# Mutations in a minibinder against an Acinetobacter regulator

The target was a helix-turn-helix transcriptional regulator from Acinetobacter.

Target sequence: MGKFDNMTFENLIIEAPEPEHIKDLRLDLGLTAAQAAKLAGITDGSLWTKYENGNRQPNKQTWTVFLLATGQHPNFKLESK

Starting binder sequence: SNNEYGLTFAEPMRMLFEMIERIHRHNRRMIERMYREGQISEEEFRRRMRELEEEFRRVMRWNEEWYRARQ

Every structure and binding outcome here was inferred by computation, and none was measured.

## Ile23Leu

The first mutant replaced Ile23, in the binder's first helix, with leucine. The isoleucine nestled among target Met7, Thr8, Phe9, Leu12 and Phe76. Predicted affinity fell, and the start remained the running best. No reliable pose emerged, but since both residues are hydrophobic and equal in size, the position of the branch probably mattered.

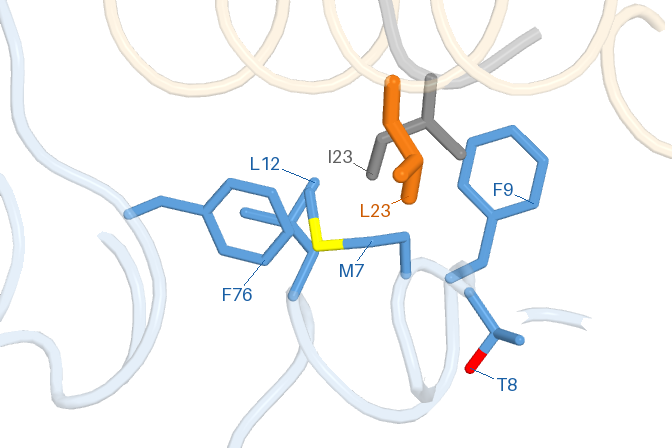
Ile23Leu, with the old side chain in gray, the new one in orange, and target Met7, Thr8, Phe9, Leu12 and Phe76 in blue. Throughout, dashed lines are the polar contacts of just the one model drawn; the text goes by what most predictions agree on, which may be fewer bonds.

## Ile23Asn

What about asparagine in that same largely nonpolar pocket? Ile23Asn scored far below the running best and could not be placed with confidence. Burying an amide without hydrogen-bond partners is costly, which may explain the larger loss.

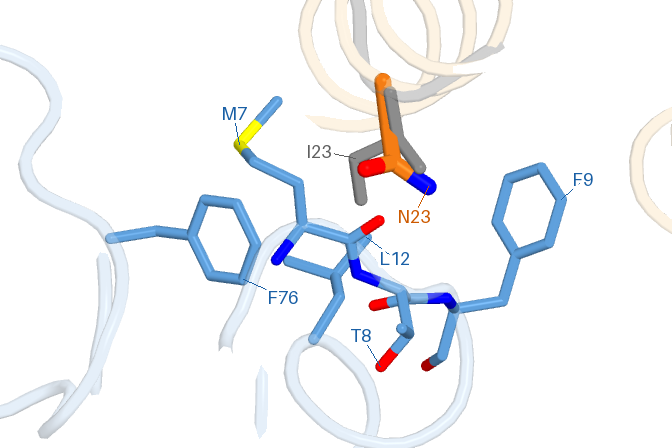
Ile23Asn laid onto the earlier design's pose, with target Met7, Thr8, Phe9, Leu12 and Phe76.

## Pro12Ile and His26Arg

Here two first-helix residues changed together: Pro12, which touched target Gly41 and Val65, and His26, which touched target Met7. The pair was computed to be strongly unfavorable. The pose was uncertain, and this mutant alone could not tell us which mutation was responsible.

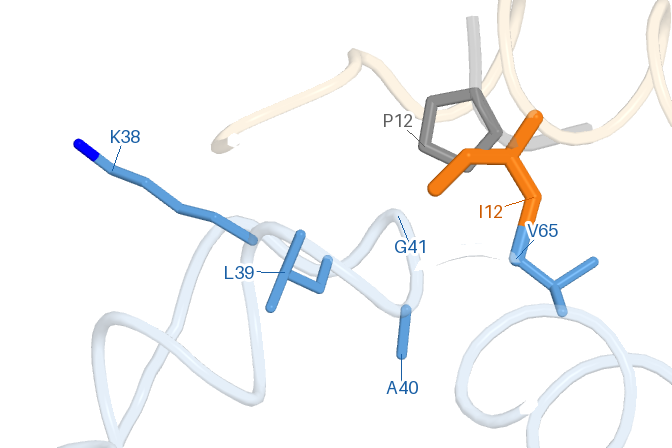
Pro12Ile in the double mutant, with target Lys38, Leu39, Ala40, Gly41 and Val65.

## Pro12Ile

Next came Pro12Ile by itself, again removing the ring beside target Gly41 and Val65. Predicted affinity was about unchanged, so proline stayed. The pose shifted, bringing Ile12 to target Ala69 and Leu78 while the binder's Phe9 took over proline's former partners. However, binder Met15 lost target Ala69, and binder Leu16 lost target Gln61 and Val65. Gains and losses plausibly cancelled.

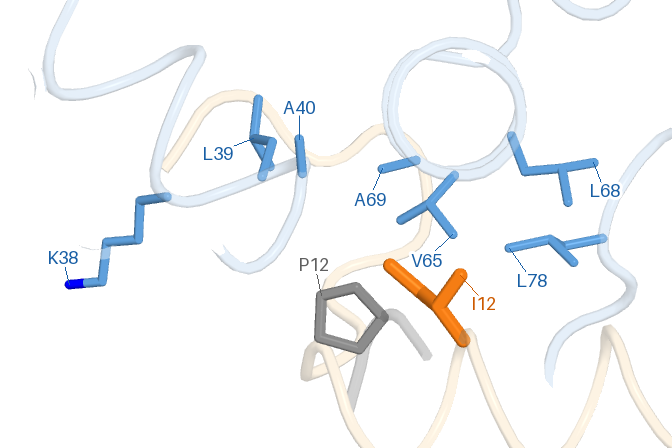
Pro12Ile with target Lys38, Leu39, Ala40, Val65, Leu68, Ala69 and Leu78.

## His24Tyr and Asn63Met

This mutant changed a residue in each binder helix. His24 only grazed target Phe9, and Asn63 only grazed target Gln61. It was a better predicted binder and became the running best, carrying both mutations forward. Tyr24 remained peripheral, whereas Met63 lay against target Gln61. Methionine's longer, flexible side chain may have filled a gap, though neither mutation was tested alone.

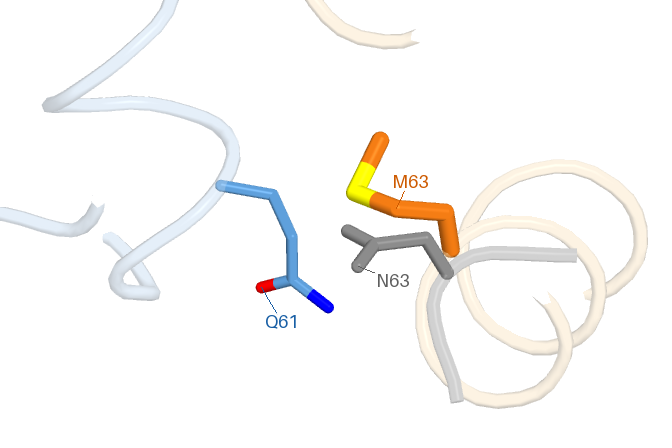
Asn63Met with target Gln61.

## Glu55Trp

In the binder's second helix, Glu55 rested against target Phe9. With tryptophan there, predicted affinity fell sharply. There was no dependable pose to inspect, but the bulky indole may not have fitted, even beside an aromatic partner.

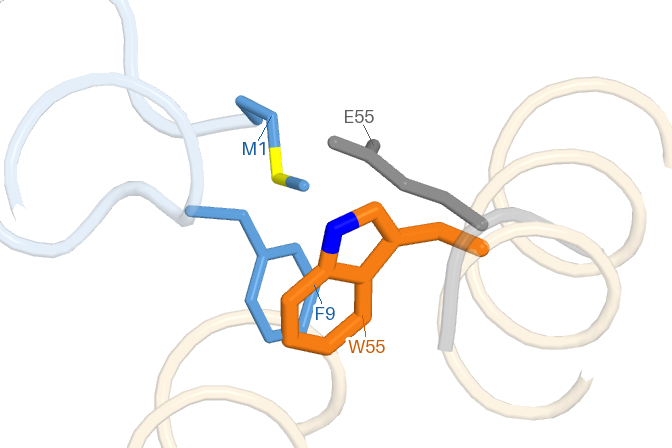
Glu55Trp laid onto the earlier design's pose, with target Met1 and Phe9.

## Asn27Phe

Back in the first helix, phenylalanine replaced binder Asn27, which hydrogen-bonded to the backbone of target Met7. This mutant was a much poorer predicted binder, with an unresolved placement. A phenyl ring cannot make that bond, so the mutation probably removed a polar anchor while adding bulk.

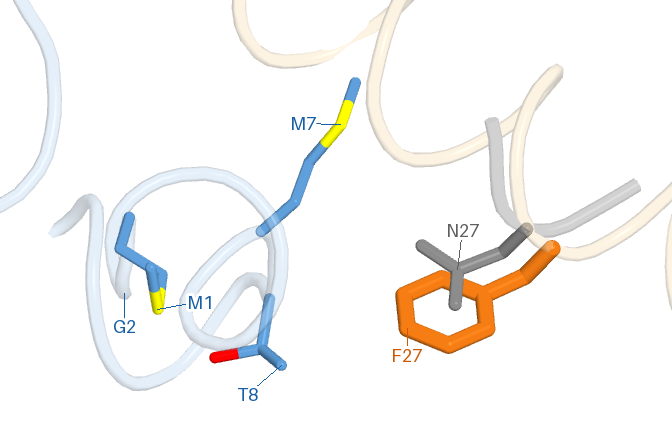
Asn27Phe with target Met1, Gly2, Met7 and Thr8.

## His26Arg

His26Arg now came alone. In the running best, binder His26 touched target Asp5 and Met7 and hydrogen-bonded to that aspartate. The mutation was computed to be unfavorable. Arginine kept only the Met7 contact, despite its complementary charge, suggesting that the compact histidine was better placed to meet Asp5.

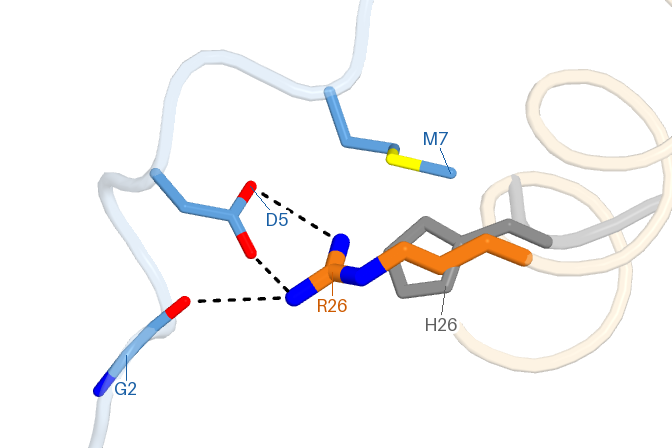
His26Arg with target Gly2, Asp5 and Met7.

## Phe9Ser

The binder's own Phe9, early in the first helix, leaned on target Gly41. Changing it to serine left predicted affinity roughly level, and phenylalanine was retained. Serine made no persistent target contact, while binder Trp66 gained a hydrogen bond to target Thr62. Either the ring contributed little or that bond compensated, as far as we could infer.

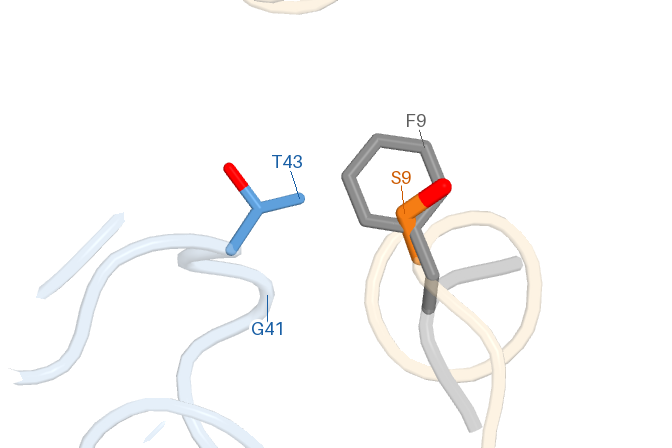
Binder Phe9Ser with target Gly41 and Thr43.

## Ile23Trp

This mutant put tryptophan at binder position 23, where isoleucine still met target Met7, Thr8, Phe9, Leu12 and Phe76. It scored far below the running best and gave no trustworthy pose. The indole was probably too large. Taken with leucine and asparagine, it suggested a pocket selective for shape as well as hydrophobicity.

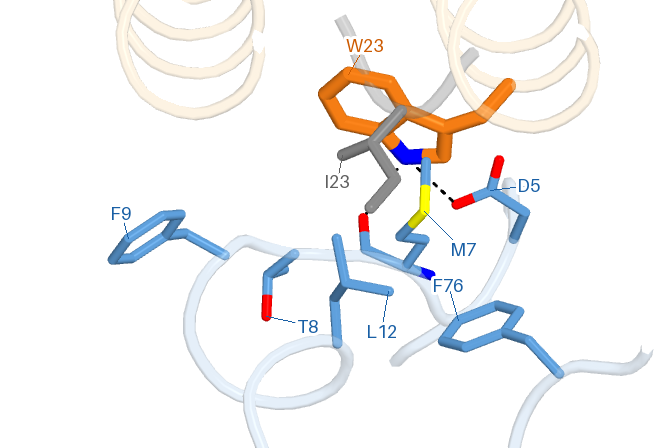
Ile23Trp with target Asp5, Met7, Thr8, Phe9, Leu12 and Phe76.

## Met15Gln

Met15, in the binder's first helix, lay against target Ala69 and Leu78. What happened with glutamine? Predicted affinity rose, making this the running best. Gln15 kept Leu78 and reached target Glu79, hydrogen-bonding to its backbone, which likely helped.

Its neighbors adjusted too. Binder Pro12 moved from target Gly41 and Val65 to Ala69 and Leu78, and binder Leu16 exchanged target Gln61 for Thr64.

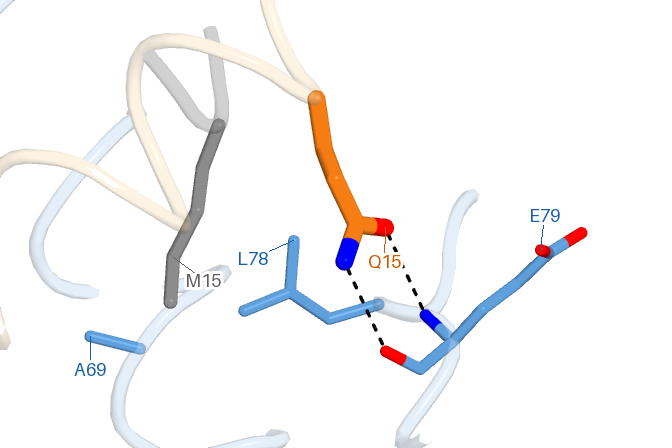
Met15Gln with target Ala69, Leu78 and Glu79.

## Met19Phe

One turn along, phenylalanine replaced binder Met19, which sat among target Leu12, Leu68, Phe76 and Leu78. The mutation was computed to be about neutral and was not kept. The ring held those contacts except Leu78, so this hydrophobic patch apparently tolerated either shape.

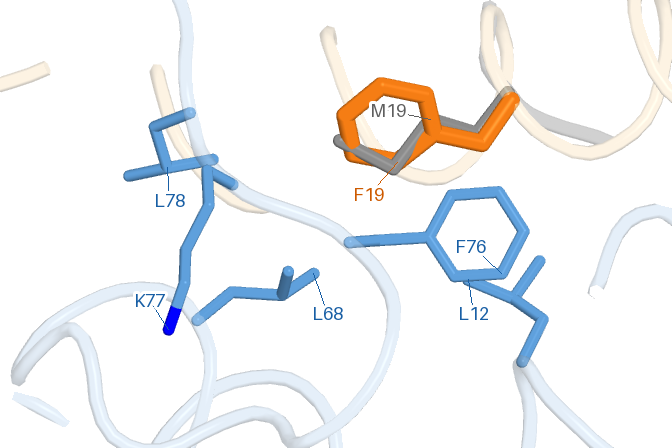
Met19Phe with target Leu12, Leu68, Phe76, Lys77 and Leu78.

## Val59Phe

On the second helix, phenylalanine replaced binder Val59, which touched target Phe9 and Ile13. Predicted affinity fell steeply. Phe59 kept the same partners, but binder Trp62 lost a backbone hydrogen bond with target Gln61, and binder Trp66 lost its bond to target Asn59. The larger ring may have levered the helix away from those neighbors.

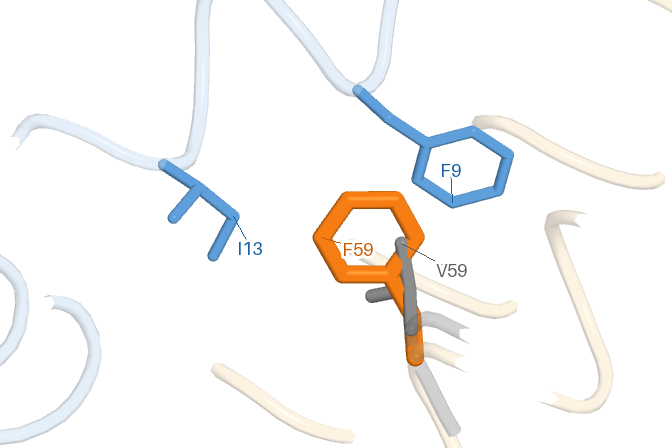
Val59Phe with target Phe9 and Ile13.

## Gln15Ala

Binder Gln15, which touched target Leu78 and Glu79 and bonded to the latter's backbone, next became alanine. The mutant scored below the running best, so glutamine stayed. Alanine reached only Leu78, and binder Pro12, Leu16 and Met63 lost target Ala69, Thr64 and Gln61, respectively. Like methionine, alanine lacks a side-chain amide, supporting the idea that the hydrogen bond mattered.

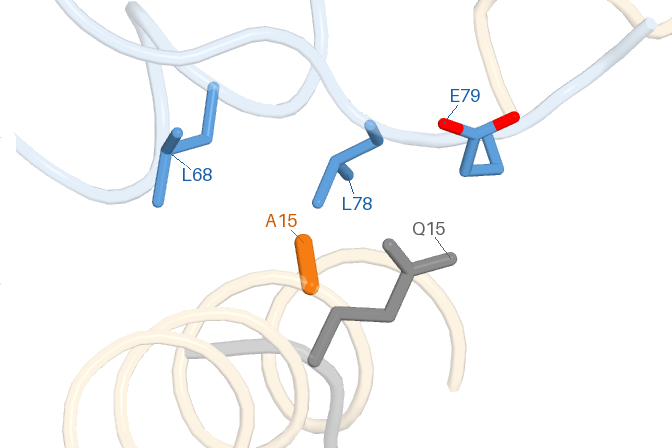
Gln15Ala with target Leu68, Leu78 and Glu79.

## Pro12Ile alongside Gln15, Tyr24 and Met63

Pro12Ile then returned, with the binder's proline now resting on target Ala69 and Leu78. Predicted affinity rose greatly, and this mutant became the running best. Ile12 kept both partners. Elsewhere, binder Leu16 lost target Thr64, binder Trp62 lost its backbone bond with target Gln61, and binder Glu55 approached the like-charged target Glu10.

Those contacts did not explain the gain. Perhaps isoleucine covered the hydrophobic patch more fully, and this time did so without needing the pose to shift.

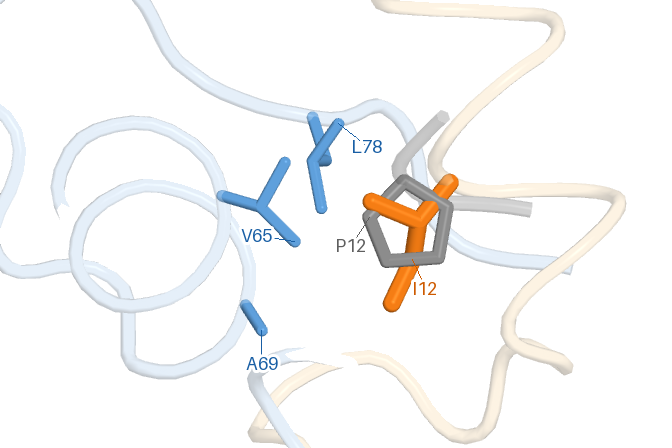
Pro12Ile with target Val65, Ala69 and Leu78.

## Ile23Tyr and Val59Phe

Here aromatic residues replaced binder Ile23, in its pocket of target Met7, Thr8, Phe9, Leu12 and Phe76, and binder Val59, beside target Phe9. The combination was computed to be strongly unfavorable and was dropped.

The pose moved: Tyr23 met target Phe4 and Met7, while Phe59 took over target Thr8, Phe9, Leu12 and Phe76. Binder Phe9 lost target Gly41 and Val65, and binder Leu16 traded target Leu12 for Phe76. Added bulk probably displaced the helices, though tyrosine's share was not isolated.

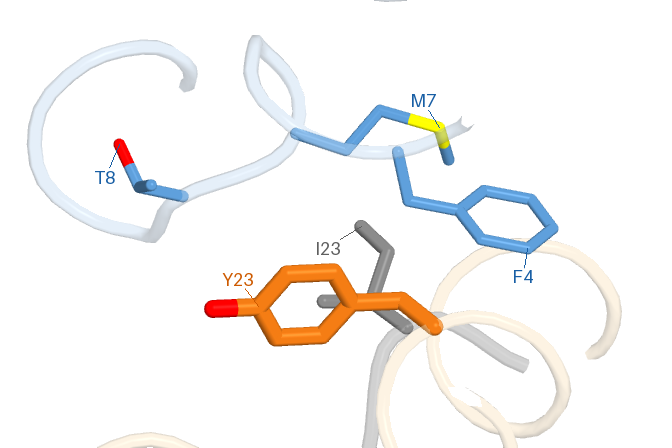
Ile23Tyr, with the old binder laid onto the new pose, beside target Phe4, Met7 and Thr8.

## Pro12Ile, Met15Gln, His24Tyr and Asn63Met together

The overall best carried these four mutations. It was a far better predicted binder than the start, with a confidently modelled interface.

Final binder sequence: SNNEYGLTFAEIMRQLFEMIERIYRHNRRMIERMYREGQISEEEFRRRMRELEEEFRRVMRWMEEWYRARQ

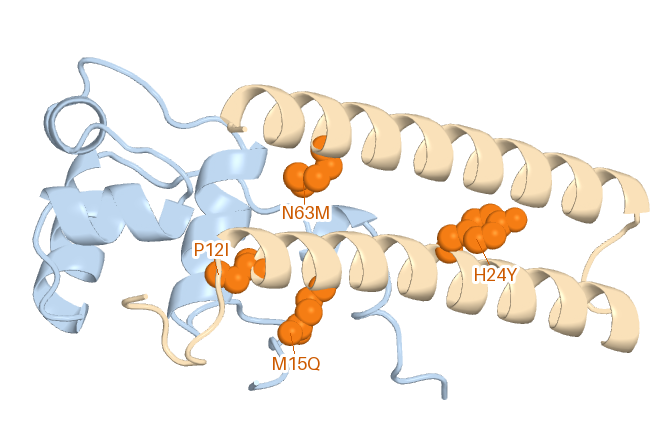
The whole final complex, with the target in pale blue, the binder in pale orange, and side chains that differ from the start as orange spheres.

So what did this target want? The predictions favored a hydrophobic stripe along the binder's first helix. Ile12 covered target Ala69 and Leu78, although its advantage appeared only with the other retained mutations present. Binder Leu16 and Met19 covered target Leu12 and Leu68, with phenylalanine tolerated at 19, and binder Ile23 fitted the pocket around target Phe9. Amides flanked this stripe, with binder Gln15 and Asn27 bonding to the target backbone at Glu79 and Met7.

On the binder's second helix, the predictions favored a small Val59 against target Phe9, with Trp62, Met63 and Trp66 gathered around target Gln61. They argued against large aromatics at binder positions 23, 27, 55 and 59, leucine or asparagine at 23, arginine at 26, and giving up either backbone-binding amide.